Engineer: What surface does this nanobody cover on its target, a recombinase zinc beta ribbon domain-containing protein from Bacillaceae? These are the sequences, each numbered straight along the chain, with no antibody numbering scheme.

Target: MNTFSKLVKCKLCNKTMKFKKESGGLYCCSTYDNYGKEHCQRTIVREEVLRELIERRHRREMTDQEIRDIVDYVIVESHLLMEIHFSNGDIPILLKGHHIQF

Starting nanobody: EVQLVESGGGLVQPGGSLRLSCTTSTSLSNIDSTGWYRQAPGKQRELVASINSEGKTAYADSMKGRFTISRDNARNTVFLEMNNLTTEDTAVYYCNALALSGDNVWRLYWGQGTQVTVSS

The two are predicted to dock like this:
């Protein structure tokens, strides 16, 4: 379930987000998780959401390895702002507020 | 949390039509994107169609203009109209939704599915 190992980054503190197994798997800002709200914001993204967005773009289920092969990085600014960037230069998937750009 | 209930499945003859409904427990304005998927026995689940909160639609290439997705915000319902059905369309059809939960974290919600059977 840690499909995006080392690929998910917090935009605010520029660190790789920590994977947690709870609730089916999520990434949390490591600075917040280690040091609290005085040092960063509680930024969370769920593994299932990232996978669904990528699979919808590609219109099929994908293996963990297929996803790792095509994803360059995921950058998360808040629960409302994130971007999935691809190694082959395809247009990023953007989540902004209540809108998703595939 | 958000619940999705599919309905409208059943038995239909080849060439026939069905309309599936996916009713949500919350306003569609709180749901960014809904999709219909299907899974036939022994096959992988596949995307059929999706629609976002602005009404923009996308279809899997295999649907070739036979299927239409739409939404009715007043009824909190997303529809899949399926026309010119063939036996290859036999599957369990699922809807899902990407929505913000009460803690402002995006989550994926699935319905339980509705059976569509196309047989002569």
């Amino acid at each position: 379930m840690n499909t995006f190992s080392k690929l998910v980054k917090c935009k605010l503190c520029n660190k790789t987000m920590k994977f947690k197994k709870e609730s089916g798997g999520l990434y949390c800002c490591s600075t917040y998780d280690n040091y609290g709200k005085e040092h960063c914001q509680r930024t969370i993204v769920r593994e299932e959401v990232l996978r669904e967005l990528i699979e919808r773009r590609h219109r099929r289920e994908m293996t963990d390895q297929e996803i790792r092969d095509i994803v360059d990085y995921v950058i998360v600014e808040s629960h409302l702002l994130m971007e999935i960037h691809f190694s082959n230069g395809d247009i990023p998937i953007l989540l902004k507020g209540h809108h998703i750009q595939f | 949390e958000v619940q999705l209930v599919e309905s409208g499945g059943g038995l239909v003859q080849p060439g026939g039509s069905l309309r599936l409904s996916c009713t949500t427990s919350t306003s569609l304005s709180n749901i960014d994107s809904t999709g219909w998927y299907r899974q036939a026995p022994g096959k992988q689940r596949e995307l059929v169609a999706s629609i976002n909160s602005e009404g923009k639609t996308a279809y899997a290439d295999s649907m070739k203009g036979r299927f239409t997705i739409s939404r009715d915000n007043a009824r909190n319902t997303v529809f899949l109209e399926m026309n010119n059905l063939t036996t290859e369309d036999t599957a369990v059809y699922y809807c899902n939704a990407l929505a913000l939960s009460g803690d402002n974290v995006w989550r994926l919600y699935w319905g339980q599915g509705t059976q569509v059977t196309v047989s002569s």

Analyst: It covers a helical face carrying target E48, V49, E52, L53 and R56, along with neighbouring strands and loops that include R46, H79, L95 and H98 through I100. All structures and binding effects here are predictions and may be mistaken.

Engineer: Each candidate is compared with the template, the best design so far. What does N96D+L108N do to the starting nanobody?

Analyst: It is predicted to weaken binding greatly. In CDR3, binder N96 hydrogen-bonds to target E52 and R56, while binder L108 lies against target E48 and E52. The candidate has no reliable pose. An added negative charge near the glutamates could hurt, as could losing leucine's packing, but the two cannot be separated.

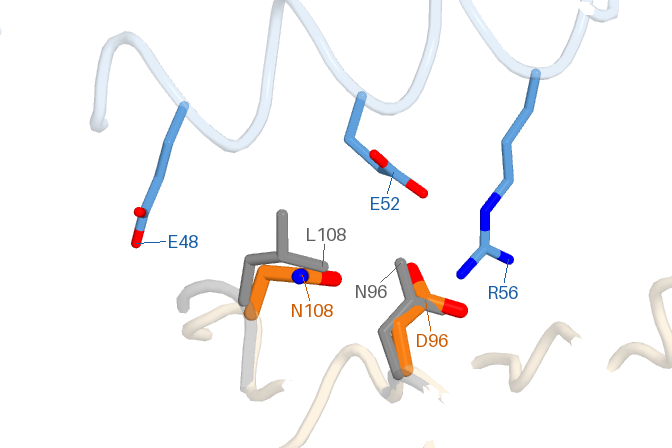
N96D+L108N laid onto the template's pose near target E48, E52 and R56, with old side chains gray, new ones orange and target residues blue. In every panel, a dashed line is a polar contact in that particular model; the text counts only contacts that most of the models share.

Engineer: What about W106L, also in CDR3?

Analyst: Predicted affinity is about unchanged, so the template stays. The tryptophan rests on target V49, L95 and H98 and hydrogen-bonds to the backbone of target H79. Leucine keeps only the V49 contact, and the contacts do not explain why that costs so little.

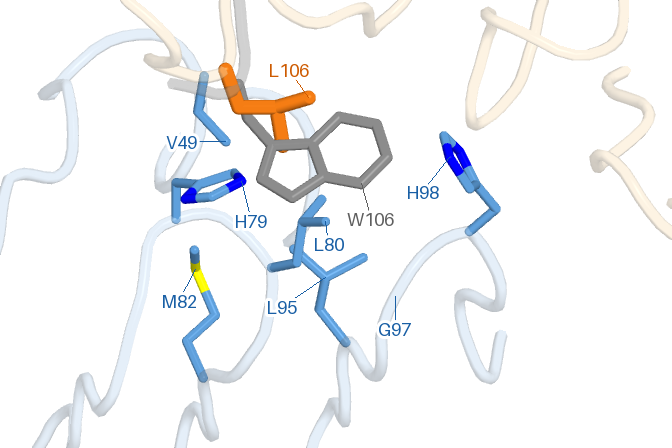
W106L with target V49, H79, L95 and H98.

Engineer: And R107S next door?

Analyst: It is expected to leave affinity much the same, and is not adopted. Serine replaces a like-charge contact with target R46 by a hydrogen bond. Any benefit may be offset by lost packing there and the loss of binder L108's backbone bond to target E48.

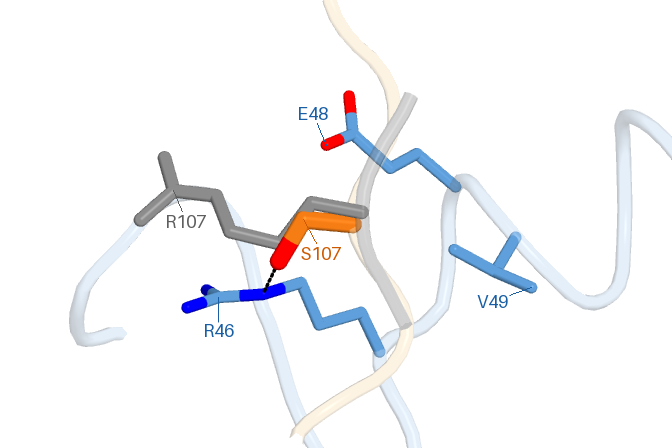
R107S with target R46, E48 and V49.

Engineer: How does E54L+L98G fare?

Analyst: A large reduction in affinity is expected. Binder E54 in CDR2 hydrogen-bonds to target H99, and binder L98 in CDR3 sits among target V49, E52, L53 and I100. No dependable pose emerges. Leucine cannot make that bond and glycine has no side chain to fill the patch, so either could be responsible.

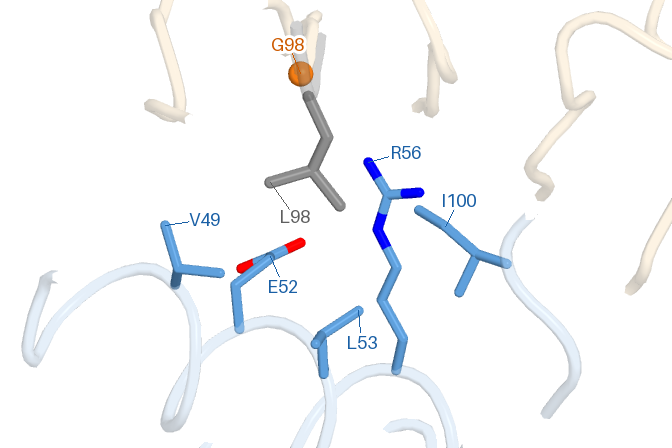
L98G with target V49, E52, L53 and I100.

Engineer: What happens with S33R in CDR1?

Analyst: It is predicted to weaken binding sharply. The serine hydrogen-bonds to target R56, whereas the arginine candidate has no trustworthy pose. A long, positive side chain probably crowds and repels that target arginine.

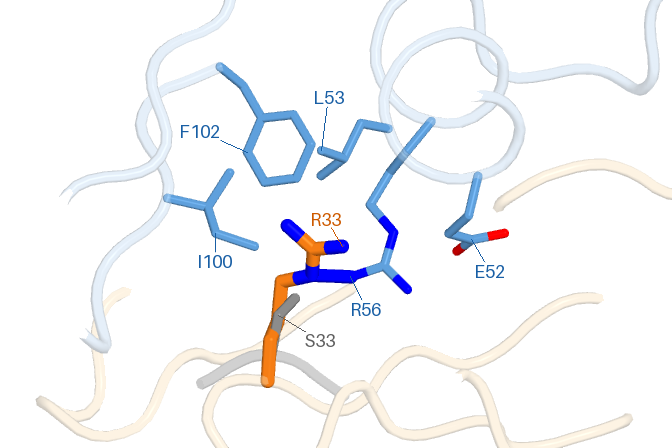
S33R with target E52, R56 and F102.

Engineer: And W106Y+R107Y?

Analyst: The pair is expected to reduce affinity. Binder Y106 still touches target V49 and L95, but leaves H98, and its hydrogen bond goes to the backbone of G97 instead of H79. Binder Y107 packs against target R46 without the charge conflict. Binder S53 also loses its bond to target H99. Neither replacement can be blamed alone.

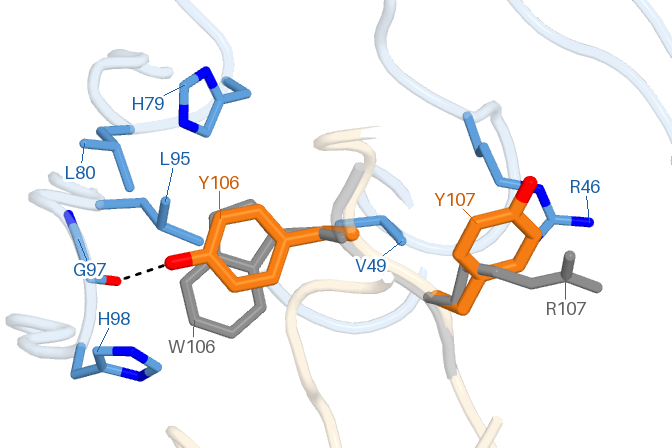
W106Y+R107Y with target R46, V49, H79, L95 and G97.

Engineer: What does L98W do?

Analyst: It is predicted to weaken binding severely. Leucine fits against target V49, L53 and I100, but with tryptophan no convincing pose appears. The patch is largely nonpolar, so the likely problem is bulk.

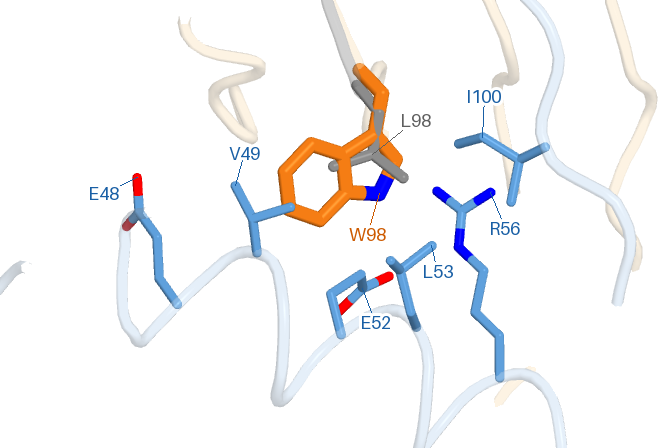
L98W laid onto the template's pose near target V49, E52, L53 and I100.

Engineer: How about V105I in CDR3?

Analyst: This replacement is expected to enhance affinity, and it enters the template. Isoleucine keeps valine's contacts with target I44 and R46 and also reaches H79, while binder W106 gains target I100. The extra carbon plausibly improves the fit enough to outweigh binder L108 losing its backbone bond to target E48.

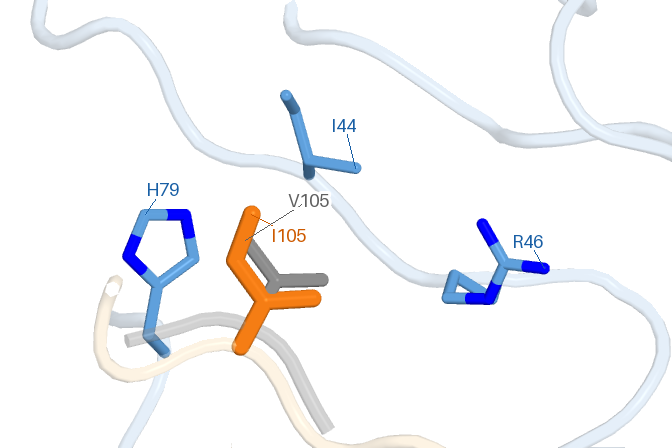
V105I with target I44, R46 and H79.

Engineer: On that template, what about W106Q?

Analyst: Predicted binding weakens markedly. Glutamine keeps target V49 but gives up L95, H98, I100 and the bond to H79. Leucine also kept only V49 and was tolerated on the earlier template, which suggests that this site accepts a nonpolar side chain more readily than an amide.

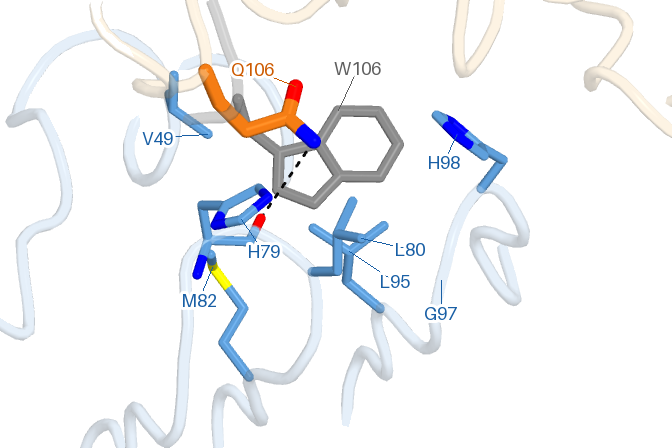
W106Q with target V49, H79, L95 and H98.

Engineer: And D32L+L98Y?

Analyst: Together they are expected to reduce affinity greatly, and the pose becomes uncertain. Binder D32 in CDR1 lies along target H98 to I100 and hydrogen-bonds to the I100 backbone, which a leucine side chain cannot do. Tyrosine at binder 98 may be too bulky, as tryptophan seems to be, but its share is unknown.

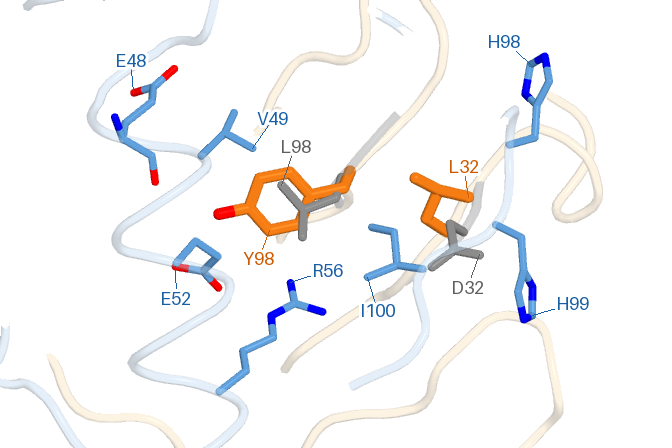
D32L+L98Y laid onto the template's pose near target V49, E52, H98, H99 and I100.

Engineer: What comes of N96G+I105T?

Analyst: It is predicted to weaken binding substantially, with no credible pose. Glycine cannot form asparagine's bonds to target E52 and R56, and threonine offers less nonpolar surface to target I44, R46 and H79. Either loss could matter.

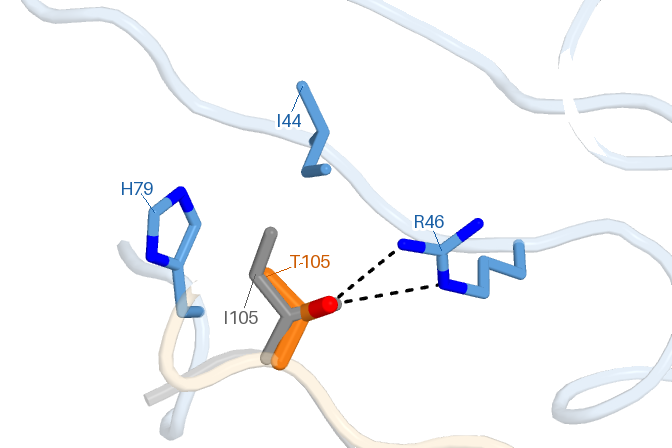
I105T with target I44, R46 and H79.

Engineer: What about D32K?

Analyst: Affinity is expected to fall. Lysine leaves target H98 to I100, instead touching L95 and bonding to the backbone of target K96. Binder W106 also loses target H98 and I100, so the longer side chain may unsettle this part of the interface.

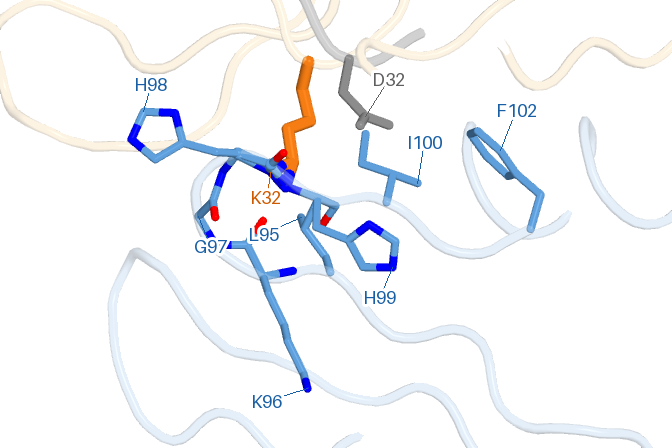
D32K with target L95, K96, H98, H99 and I100.

Engineer: And D32S+L108I?

Analyst: The pair is predicted to strengthen binding, and both replacements join the template. Serine hydrogen-bonds to the backbone of target H98, while isoleucine adds target V49 to leucine's contacts with E48 and E52. A short polar group and extra nonpolar packing may both help, although binder W106 loses its bond to target H79. Neither replacement is tested alone.

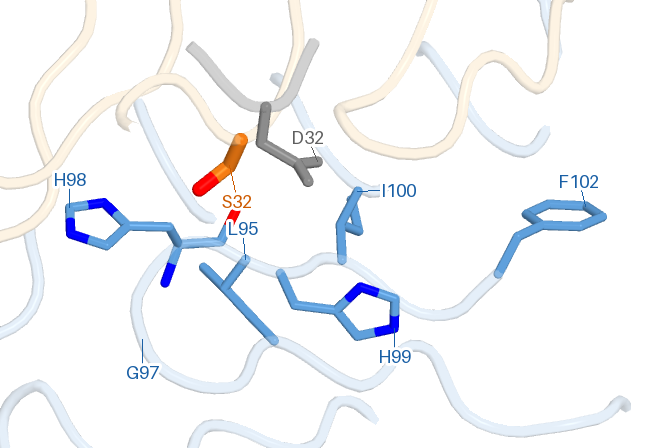
D32S with target H98, H99 and I100.

Engineer: What does L98P do from there?

Analyst: It is expected to enhance affinity and is carried forward. In this template leucine touches target V49 and L53, whereas proline touches L53 and I100. Binder S32 gains a bond to the target I100 backbone, and binder S33 meets target F102. Proline's compact nonpolar ring may suit a space that aromatics overfill, and may also stiffen CDR3.

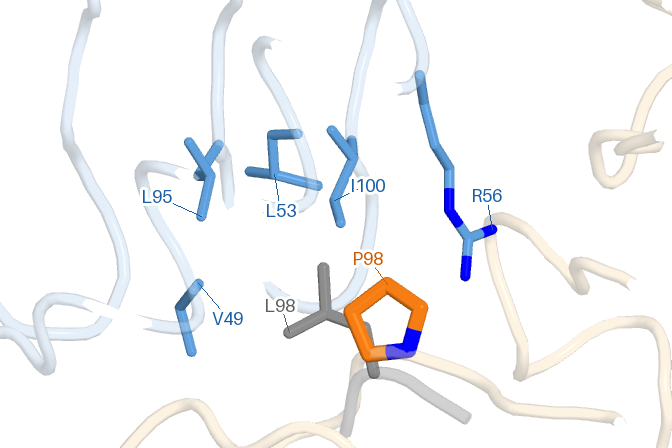
L98P with target V49, L53 and I100.

Engineer: And A97R beside it?

Analyst: It is predicted to weaken binding. Neither alanine nor arginine makes lasting contact with the target. Binder N104 loses a backbone bond to target H79 while other CDR3 packing grows, so the contacts give no clear cause. An indirect effect on loop shape is possible.

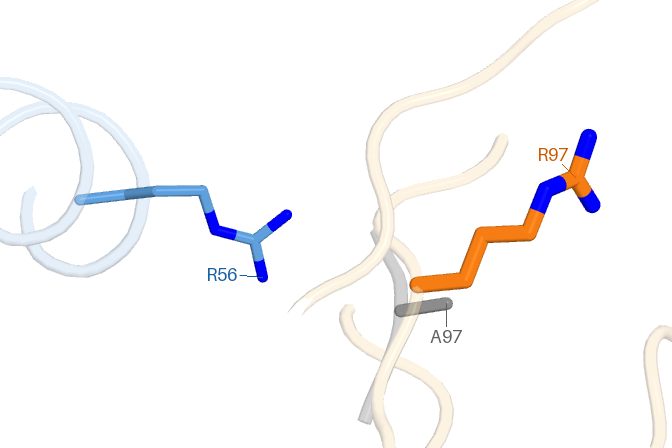
A97R with target R56.

Engineer: What about W106Y alone?

Analyst: On this template it is expected to reduce affinity steeply. Tyrosine keeps target V49 and L95 but loses H98 and I100, and its backbone partner again shifts from H79 to G97. Binder S32 and P98 lose contacts too. As with glutamine, a polar tip may fit poorly here, so an aromatic ring is evidently not enough.

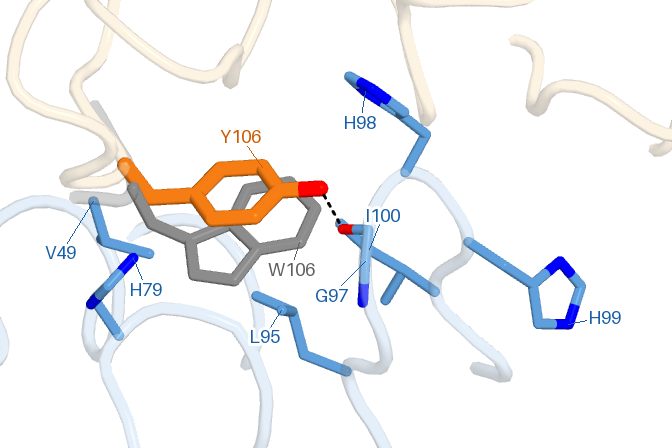
W106Y with target V49, H79, L95, G97, H98 and I100.

Engineer: Which design comes out best overall?

Analyst: The one carrying D32S+L98P+V105I+L108I. It is predicted to bind far more strongly than the starting nanobody, and its modelled interface is confident.

Final nanobody: EVQLVESGGGLVQPGGSLRLSCTTSTSLSNISSTGWYRQAPGKQRELVASINSEGKTAYADSMKGRFTISRDNARNTVFLEMNNLTTEDTAVYYCNAPALSGDNIWRIYWGQGTQVTVSS

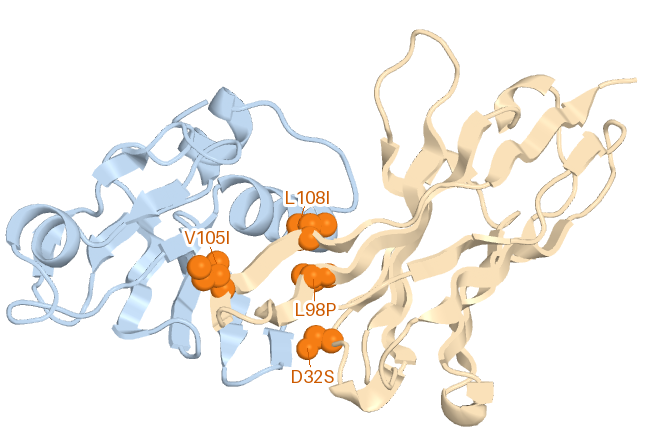
The final complex, with the target pale blue, the binder pale orange and side chains that differ from the start as orange spheres.

Engineer: So what does this target want from a binder?

Analyst: The predictions favor closely fitted nonpolar side chains in CDR3: proline at binder 98 against target L53 and I100, isoleucine at 105 against target I44 and R46, and tryptophan at 106 across target V49, L95, H98 and I100. Isoleucine at binder 108, against target V49, is favored in combination with serine at 32.

Around that packing they favor short polar groups, with binder S32 bonding to the target I100 backbone, S33 to target R56, and N96 to target E52 and R56, although N96 is only ever changed as part of a pair. In the framework, binder Y37 bonds to target E52 and D61 forms a salt bridge with target R59, both untested by replacement.

They disfavor long, positive side chains at binder 32, 33 and 97, bulky aromatics at 98, and glutamine or tyrosine at 106.